# Designing an antibody Fv against an FHA domain-containing protein from Microbacteriaceae

Target sequence: MESGGSIPRLITIGAGDPDISRNHLRVAVEGDTVVVTDLHSRNGTHVVAPGKPPVKLRAGEPTPVLTGTVMDLGGGWTIQVVGE

Starting antibody, numbered sequentially along each chain: VH: QVQLVQSGAEVKKPGSSVKVSCKASGGIFSSLAISWVRQAPGQGLEWMGWINVGSGTTNYAQKFQGRVIITADESSNTAYMELNSLKSEDTAVYYCAKIPTYPIDSDYIYHLGPIDIWGQGTMVTVSS VL: DIVLTQTPLSLPVSLGDQASISCRSSQSLGGPIQIFQHHWYLQKPGQSPKLLIYKLSNRASGVPDRFSGSGSGTDFTLKISRVEAEDLGVYFCSQGTNDSSITFGAGTKLELK

This is the structural model for those sequences.
Amino acid sequence: MESGGSIPRLITIGAGDPDISRNHLRVAVEGDTVVVTDLHSRNGTHVVAPGKPPVKLRAGEPTPVLTGTVMDLGGGWTIQVVGE
Amino acid sequence: QVQLVQSGAEVKKPGSSVKVSCKASGGIFSSLAISWVRQAPGQGLEWMGWINVGSGTTNYAQKFQGRVIITADESSNTAYMELNSLKSEDTAVYYCAKIPTYPIDSDYIYHLGPIDIWGQGTMVTVSS
Amino acid sequence: DIVLTQTPLSLPVSLGDQASISCRSSQSLGGPIQIFQHHWYLQKPGQSPKLLIYKLSNRASGVPDRFSGSGSGTDFTLKISRVEAEDLGVYFCSQGTNDSSITFGAGTKLELK
Repeated sequence: MESGGSIPRLITIGAGDPDISRNHLRVAVEGDTVVVTDLHSRNGTHVVAPGKPPVKLRAGEPTPVLTGTVMDLGGGWTIQVVGE
Repeated sequence: QVQLVQSGAEVKKPGSSVKVSCKASGGIFSSLAISWVRQAPGQGLEWMGWINVGSGTTNYAQKFQGRVIITADESSNTAYMELNSLKSEDTAVYYCAKIPTYPIDSDYIYHLGPIDIWGQGTMVTVSS
Repeated sequence: DIVLTQTPLSLPVSLGDQASISCRSSQSLGGPIQIFQHHWYLQKPGQSPKLLIYKLSNRASGVPDRFSGSGSGTDFTLKISRVEAEDLGVYFCSQGTNDSSITFGAGTKLELK
């Protein structure tokens, strides 16, 4: 959903919750591609693509992910990439 | 420590309305999100909606959209749930409950649970 | 809307048994990103539900360490290593999502054989 301009669709995931970082994960939707970036979080971000073992993201590195990928931010915080 | 105390049991006729109160103490009321959950006799839990007390923003489960009104009165530290057009299947225990709030997106606050503090419940019986 | 499928619906046990309860959530078709958290509640007869496990694996205050929660993706599990009498009651799984709705499973009644 656009917010009044041609800015990229960005979601910064984080909270005042002590279990995750306030600026933990950036999620950018670029056309059909979802790109995630761990923002140097305390606990890191693990991604689990469908049928694959967990892989820890390299902090600061934009990483494309497939539909159905689950991202684990730690502390029970789970994010799933789903189709539109 | 937040405590939630609800109004007493009610007996209602079909077609009428009920308004259940939920008084909060032991915390900052305007910082709370209050959820309403009901449980018909012998049945499971059914989420009805919530209110973010400070903003007055509400979100209702689709099943109850148009029949439920959730409000909060900061001057009395009390939340209310009103259910209109009552039917016999609305007979249930109605709980108010506290949920934490999380600013997950810089522009958004999400209510993901948990429901960590529950009121004692209010039995509402709908019979003719 | 999210559906939580909780299994089993009834779990007869002897005291001292291990117990395991499973919960699976459906995917929502809204938006490209789903944010969710999973919780467990115990309701003893005549009482309000109480928070047992929050955010997948965290025990609520006063919950003994024989209770553990785990899961991956949309599947999550509650385990009790050695069932005690005070553990009897109905267990509900729950999920909150980024549309700010909350969903409950149908419940699992843990009861003596």

All structures and binding effects described here are predicted by computer, and none has been measured.

## The CDR-H3 and CDR-L1 loops

What does heavy P103N do? This CDR-H3 proline only grazes the target loop at G14, A15 and G16. The mutation is predicted to be deleterious, so the starting design stays. The variant has no reliable modelled pose. Proline restricts the backbone, and it may matter more for shaping CDR-H3 than for its own contacts.

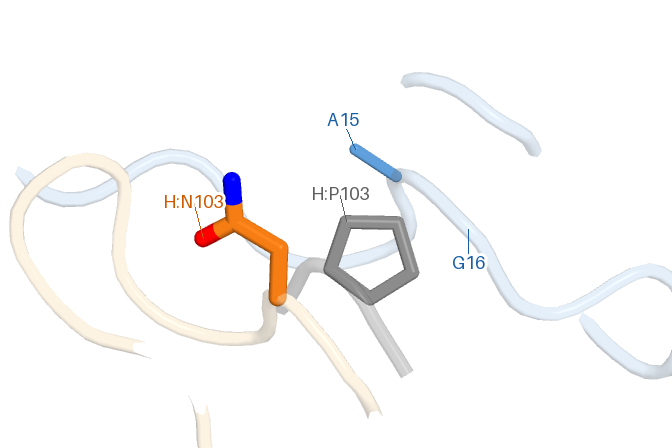
Heavy P103N is shown near target A15 and G16, with the old side chain gray, the new one orange and target residues blue. The close-ups each come from a single predicted structure, whose polar contacts are dashed; the text follows the consensus of the predictions, so the two can differ.

How does light G30A/G31A fare? Both glycines are in CDR-L1, where they brush target V82, with light G31 also reaching target G83. The variant is predicted to bind more weakly and is dropped. Its position on the target becomes uncertain. Glycine permits backbone angles that alanine disfavors, which this loop may need at one or both positions.

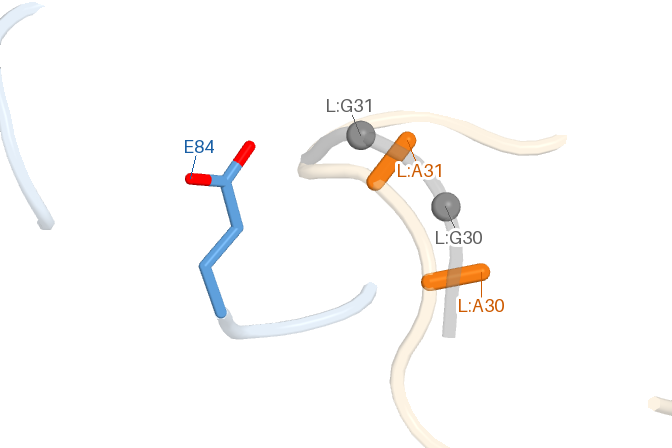
Light G30A/G31A is shown near target E84.

What happens with light G31M/K55Q? Light G31 lies lightly against target V82 and G83, while light K55 in CDR-L2 forms salt bridges with target D17 and D19. This pair is predicted to be deleterious and is not kept. No clear binding mode emerges. Losing the positive charge could be responsible, as could replacing the flexible glycine.

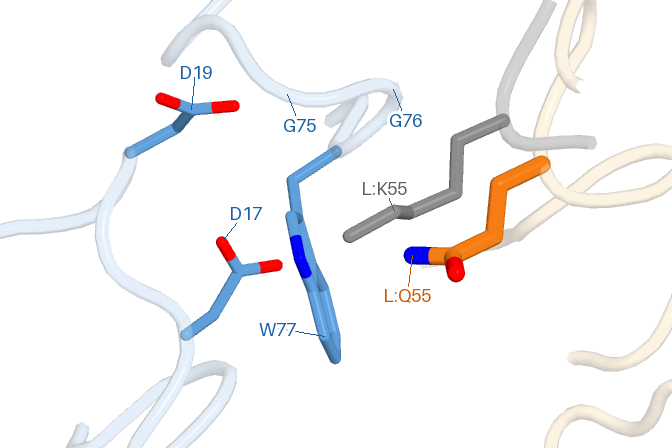
Light K55Q is shown with target D17, D19 and W77.

What is the effect of heavy H111V? This CDR-H3 histidine makes no lasting contact with the target. The mutation is predicted to be beneficial, giving a new best design so far. The valine rests against target W77, whose large aromatic ring plausibly suits a small nonpolar partner. Elsewhere, light I35 gains contact with target I13, while heavy L112 leaves target W77 and light F36 leaves target Q80.

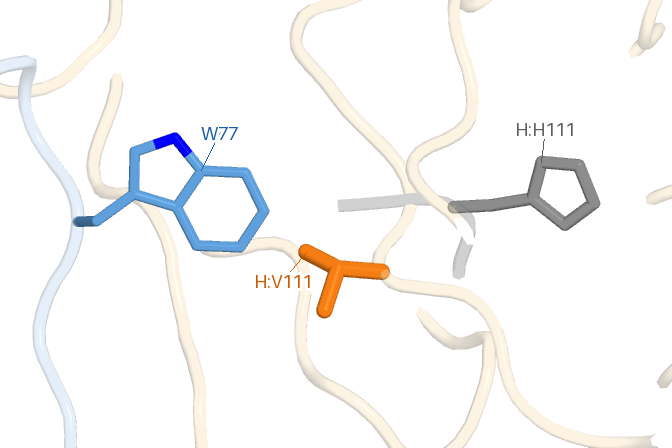
Heavy H111V is shown beside target W77.

## CDR-L1 along the target strand

How does light F36W change things? The phenylalanine lies against target T78, and their backbones share a hydrogen bond. Compared with the best design so far, the variant is predicted to bind more weakly, and it is set aside. Tryptophan retains both interactions, so the contacts do not explain the loss.

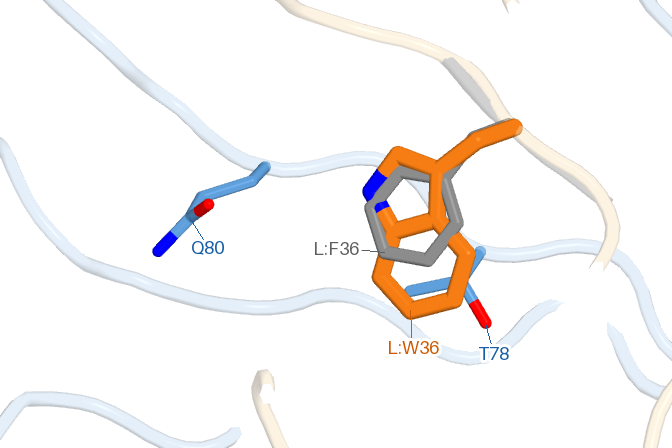
Light F36W is shown with target T78 and Q80.

What about light F36I, replacing that same phenylalanine beside target T78? This mutation is predicted to be neutral, and phenylalanine stays. Isoleucine preserves the backbone hydrogen bond but not the side-chain packing. Contacts also disappear between heavy V111 and target W77, and between light Q27 and target Q80. An aromatic ring therefore seems dispensable here.

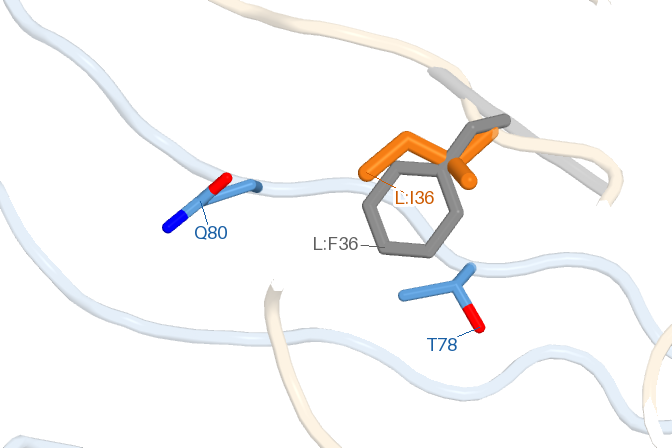
Light F36I is shown with target T78 and Q80.

What comes of light I35L/K55I? Light I35 nestles among target I13, W77 and I79, and light K55 pairs with target D17 and D19. The combination is predicted to be strongly deleterious and is discarded. The model cannot place it with confidence. It alters the shape of a hydrophobic contact and removes a charge at once, so the blame cannot be divided.

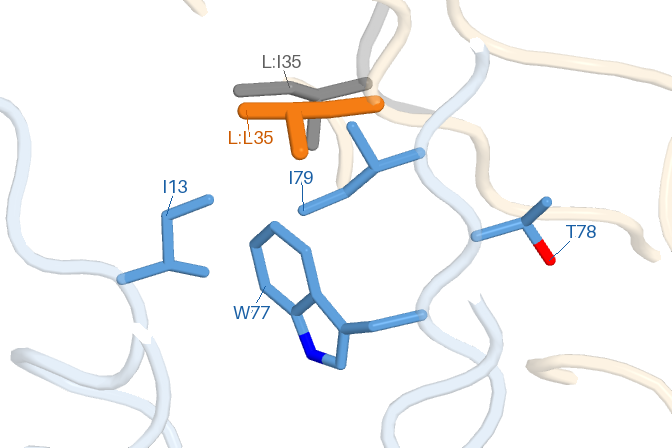
Light I35L is shown with target I13, W77 and I79.

How does light Q34K/F36T perform? Light Q34 and F36 make backbone hydrogen bonds with target Q80 and T78, respectively, and the phenylalanine also leans on that threonine. The variant is predicted to bind more weakly, leaving the best design so far unchanged. Both backbone bonds survive, and the new threonine trades packing for a hydrogen bond to the backbone of target T78. Since light F36I also loses that packing at no clear cost, the contacts leave this result unexplained.

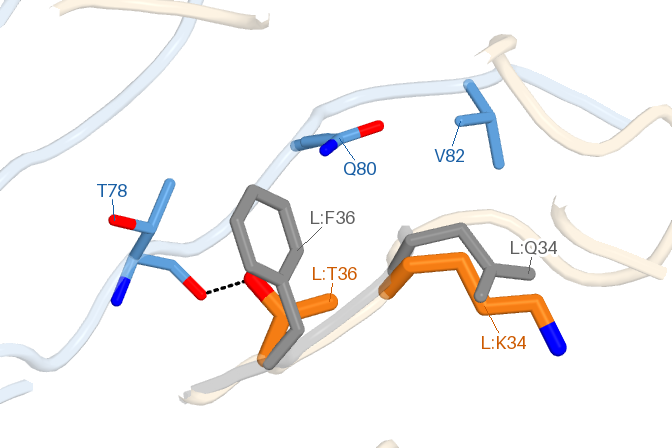
Light Q34K/F36T is shown with target T78, Q80 and V82.

What follows from light Q37I/K55L? Light Q37 in CDR-L1 lies against target W77, and light K55 bridges to target D17 and D19. The variant is predicted to bind far more weakly and is rejected. Its pose is unresolved. Leucine cannot form salt bridges, which is a plausible cause, although the isoleucine may contribute.

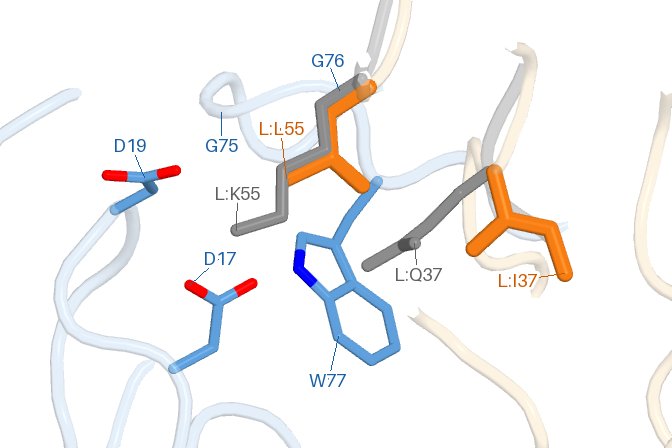
Light Q37I/K55L is shown with target D17, D19 and W77.

What does light Q37E do on its own, at the glutamine touching target W77? It is predicted to be strongly deleterious, so glutamine remains. No dependable pose is found. Glutamate has nearly the same shape, which points to its chemistry: a negative charge may be unwelcome against the tryptophan and near target D17.

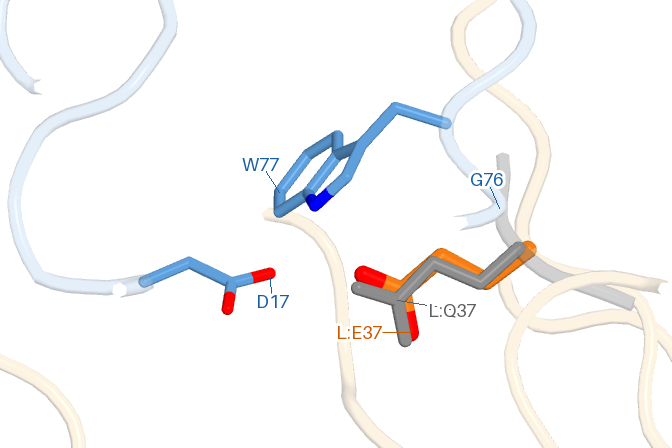
Light Q37E is shown with target D17, G76 and W77.

Next, what is the effect of light I35F, at the isoleucine contacting target I13, W77 and I79? Weaker binding is predicted, and the mutation is not adopted. The complex no longer has a well-defined arrangement. Phenylalanine is also hydrophobic, so this patch probably selects for size and shape too. The earlier result for light I35L/K55I fits that idea without proving it.

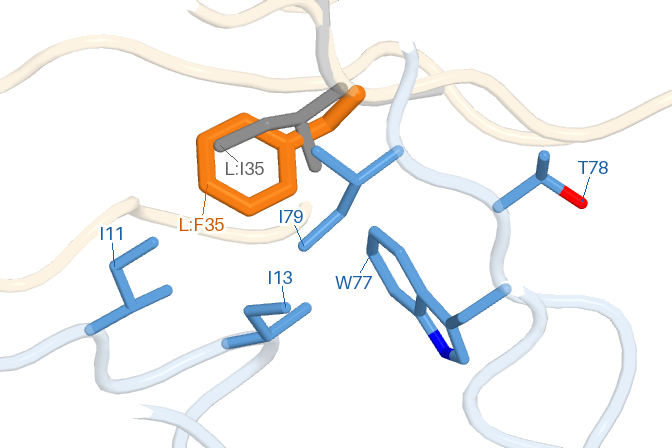
Light I35F is shown among target I11, I13, W77 and I79.

## Around CDR-L2 and CDR-H3

What happens when light K55E replaces the lysine paired with target D17 and D19? The variant is predicted to bind far more weakly and is dropped. It has no trustworthy pose. The likely reason is that attraction gives way to repulsion, with a glutamate facing the target's aspartates.

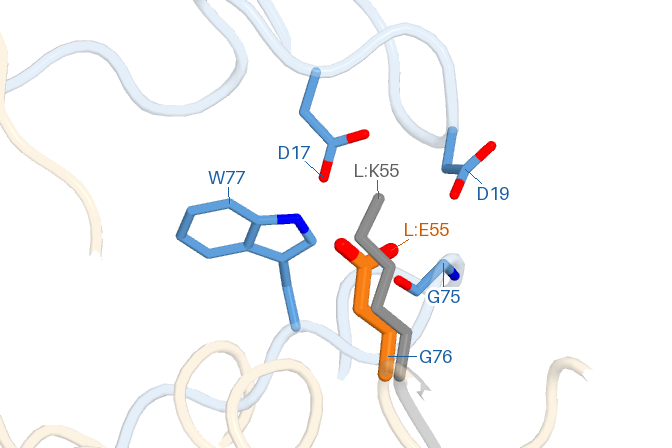
Light K55E is shown with target D17, D19 and W77.

How does the neighboring mutation light Y54L fare? This framework tyrosine has no persistent contact with the target. The change is predicted to be neutral, and tyrosine is retained. Leucine makes no steady contact either, which probably explains why the swap matters so little.

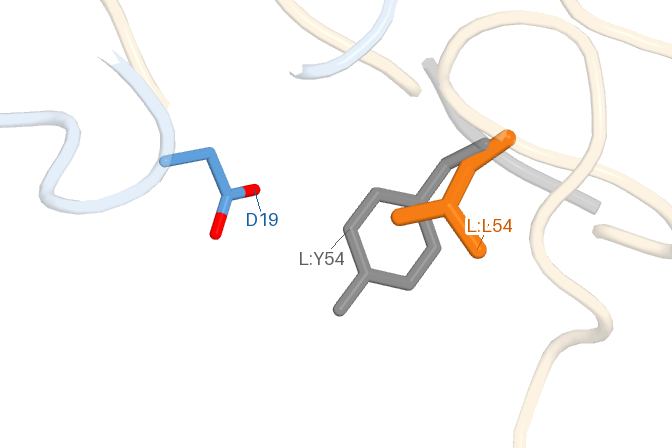
Light Y54L is shown near target D19.

What does heavy D105N bring? This CDR-H3 aspartate does not consistently touch the target. The variant is predicted to bind more tightly and becomes the best design so far, with heavy H111V carried along. Asparagine settles against target I11. An uncharged amide is easier to strip of water than a carboxylate, which may let it approach this nonpolar residue.

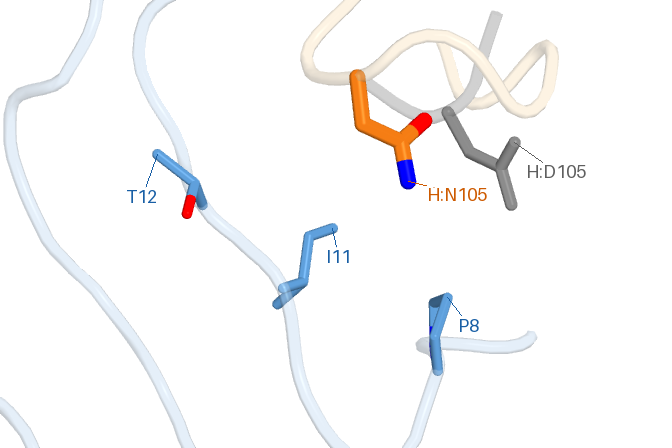
Heavy D105N is shown with target P8, I11 and T12.

What is the result of light K55Y, again at the lysine that bridges to target D17 and D19? The mutation is predicted to be strongly deleterious, and lysine stays. The binding mode is left uncertain. Tyrosine can donate a hydrogen bond but has no positive charge. Every replacement tried here removes that charge and fares worse, alone or in a pair, suggesting that the salt bridges anchor the complex.

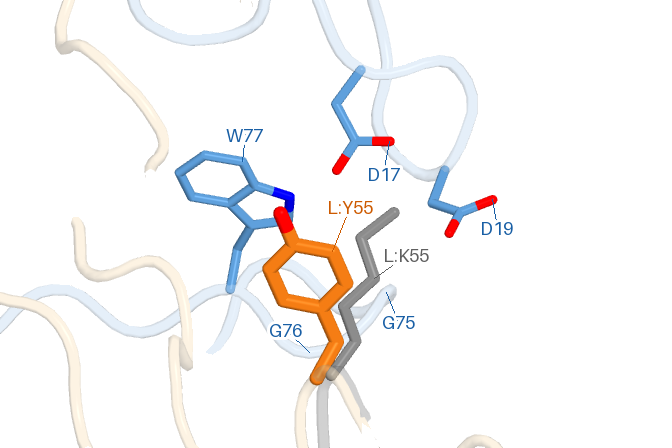
Light K55Y is shown with target D17, D19 and W77.

## CDR-L1 and CDR-L3

How does light Q34A/H38R turn out? In CDR-L1, light Q34 shares a backbone hydrogen bond with target Q80, while light H38 has no steady target contact. The pair is predicted to be strongly beneficial, and both mutations join the best design so far.

Alanine keeps the backbone bond, and arginine forms a hydrogen bond with target T78, perhaps thanks to its longer reach. Heavy N105 now touches target T12 and hydrogen-bonds to its backbone, and light L56 meets target G76, although light I33 loses target V81. The interface seems to settle more favorably overall, but neither mutation is tested alone, so neither can take the credit.

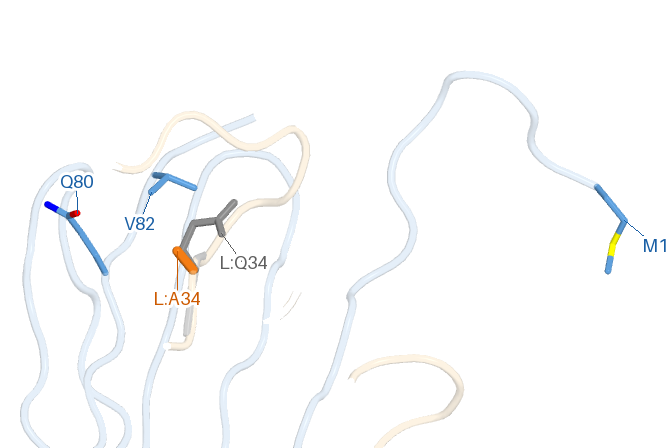
Light Q34A is shown with target Q80 and V82.

What does light I33L do? This CDR-L1 isoleucine sits against target V27 and I79. Far weaker binding is predicted, and the mutation is discarded. The variant cannot be reliably positioned. Leucine has the same atoms but branches farther from the backbone, so isoleucine probably fits this hydrophobic surface better or better supports a strand-like conformation.

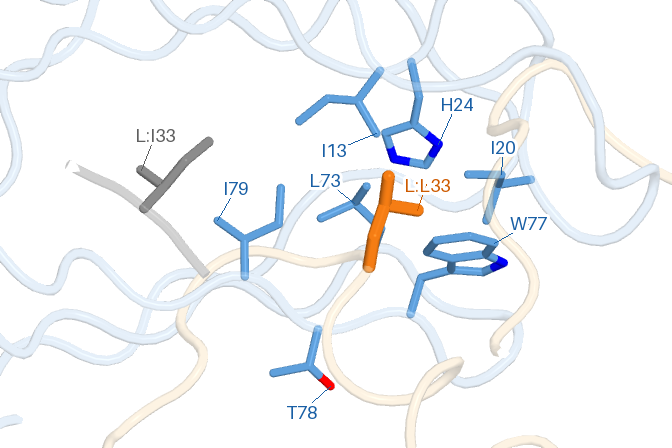
Light I33L is shown with target I13, W77 and I79.

What about light D99N, at a CDR-L3 aspartate with no stable target contact? It is predicted to be neutral and is not carried forward. Asparagine just skims target S3. Heavy Y108 gains a backbone hydrogen bond with target G5, and light I33 regains target V81, while light K55 loses its packing against target D19. These shifts apparently add up to no clear benefit.

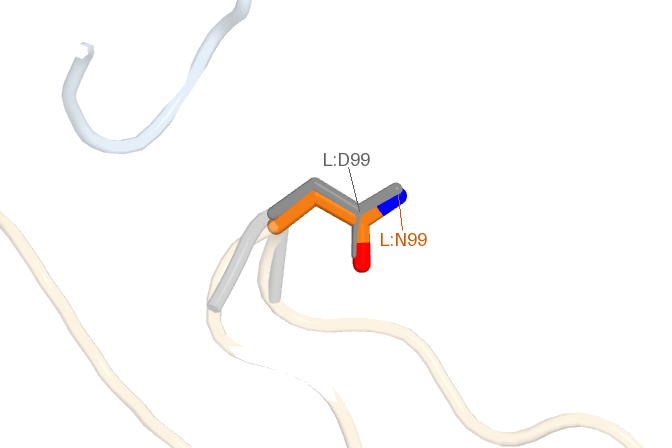
Light D99N is shown with no target residue close enough to be drawn.

## The whole interface

The best design overall carries heavy D105N/H111V and light Q34A/H38R. It is predicted to bind far more tightly than the starting antibody, with a confidently modelled interface.

Final sequence: VH: QVQLVQSGAEVKKPGSSVKVSCKASGGIFSSLAISWVRQAPGQGLEWMGWINVGSGTTNYAQKFQGRVIITADESSNTAYMELNSLKSEDTAVYYCAKIPTYPINSDYIYVLGPIDIWGQGTMVTVSS VL: DIVLTQTPLSLPVSLGDQASISCRSSQSLGGPIAIFQRHWYLQKPGQSPKLLIYKLSNRASGVPDRFSGSGSGTDFTLKISRVEAEDLGVYFCSQGTNDSSITFGAGTKLELK

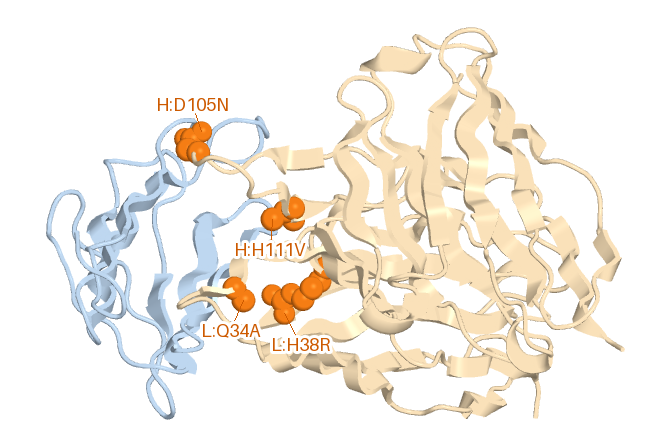
The final complex is shown with the target pale blue, the binder pale orange and the mutated side chains as orange spheres.

The predictions favor a CDR-L1 that runs along the target like an extra strand, with light P32, A34 and F36 making backbone hydrogen bonds to target V82, Q80 and T78. Between them, light 33 and 35 do best as isoleucines, covering target V27, I13, W77 and I79. Light 36 accepts phenylalanine or isoleucine, while alanine at light 34 and arginine at light 38 are favored as a pair.

Target W77 is a hub, also contacted by heavy Y102, I104 and V111 and light Q37. Here the predictions prefer a small nonpolar side chain at heavy 111 and uncharged glutamine at light 37. They also favor a neutral amide at heavy 105, beside target I11 and T12, and positively charged lysine at light 55, facing target D17 and D19.

The changes to avoid, on these predictions, are removing that lysine, placing an acid at light 37, reshaping either isoleucine, or enlarging light 36 to tryptophan. Heavy P103 and the glycine pair at light 30 and 31 also appear worth keeping, even though they hardly touch the target.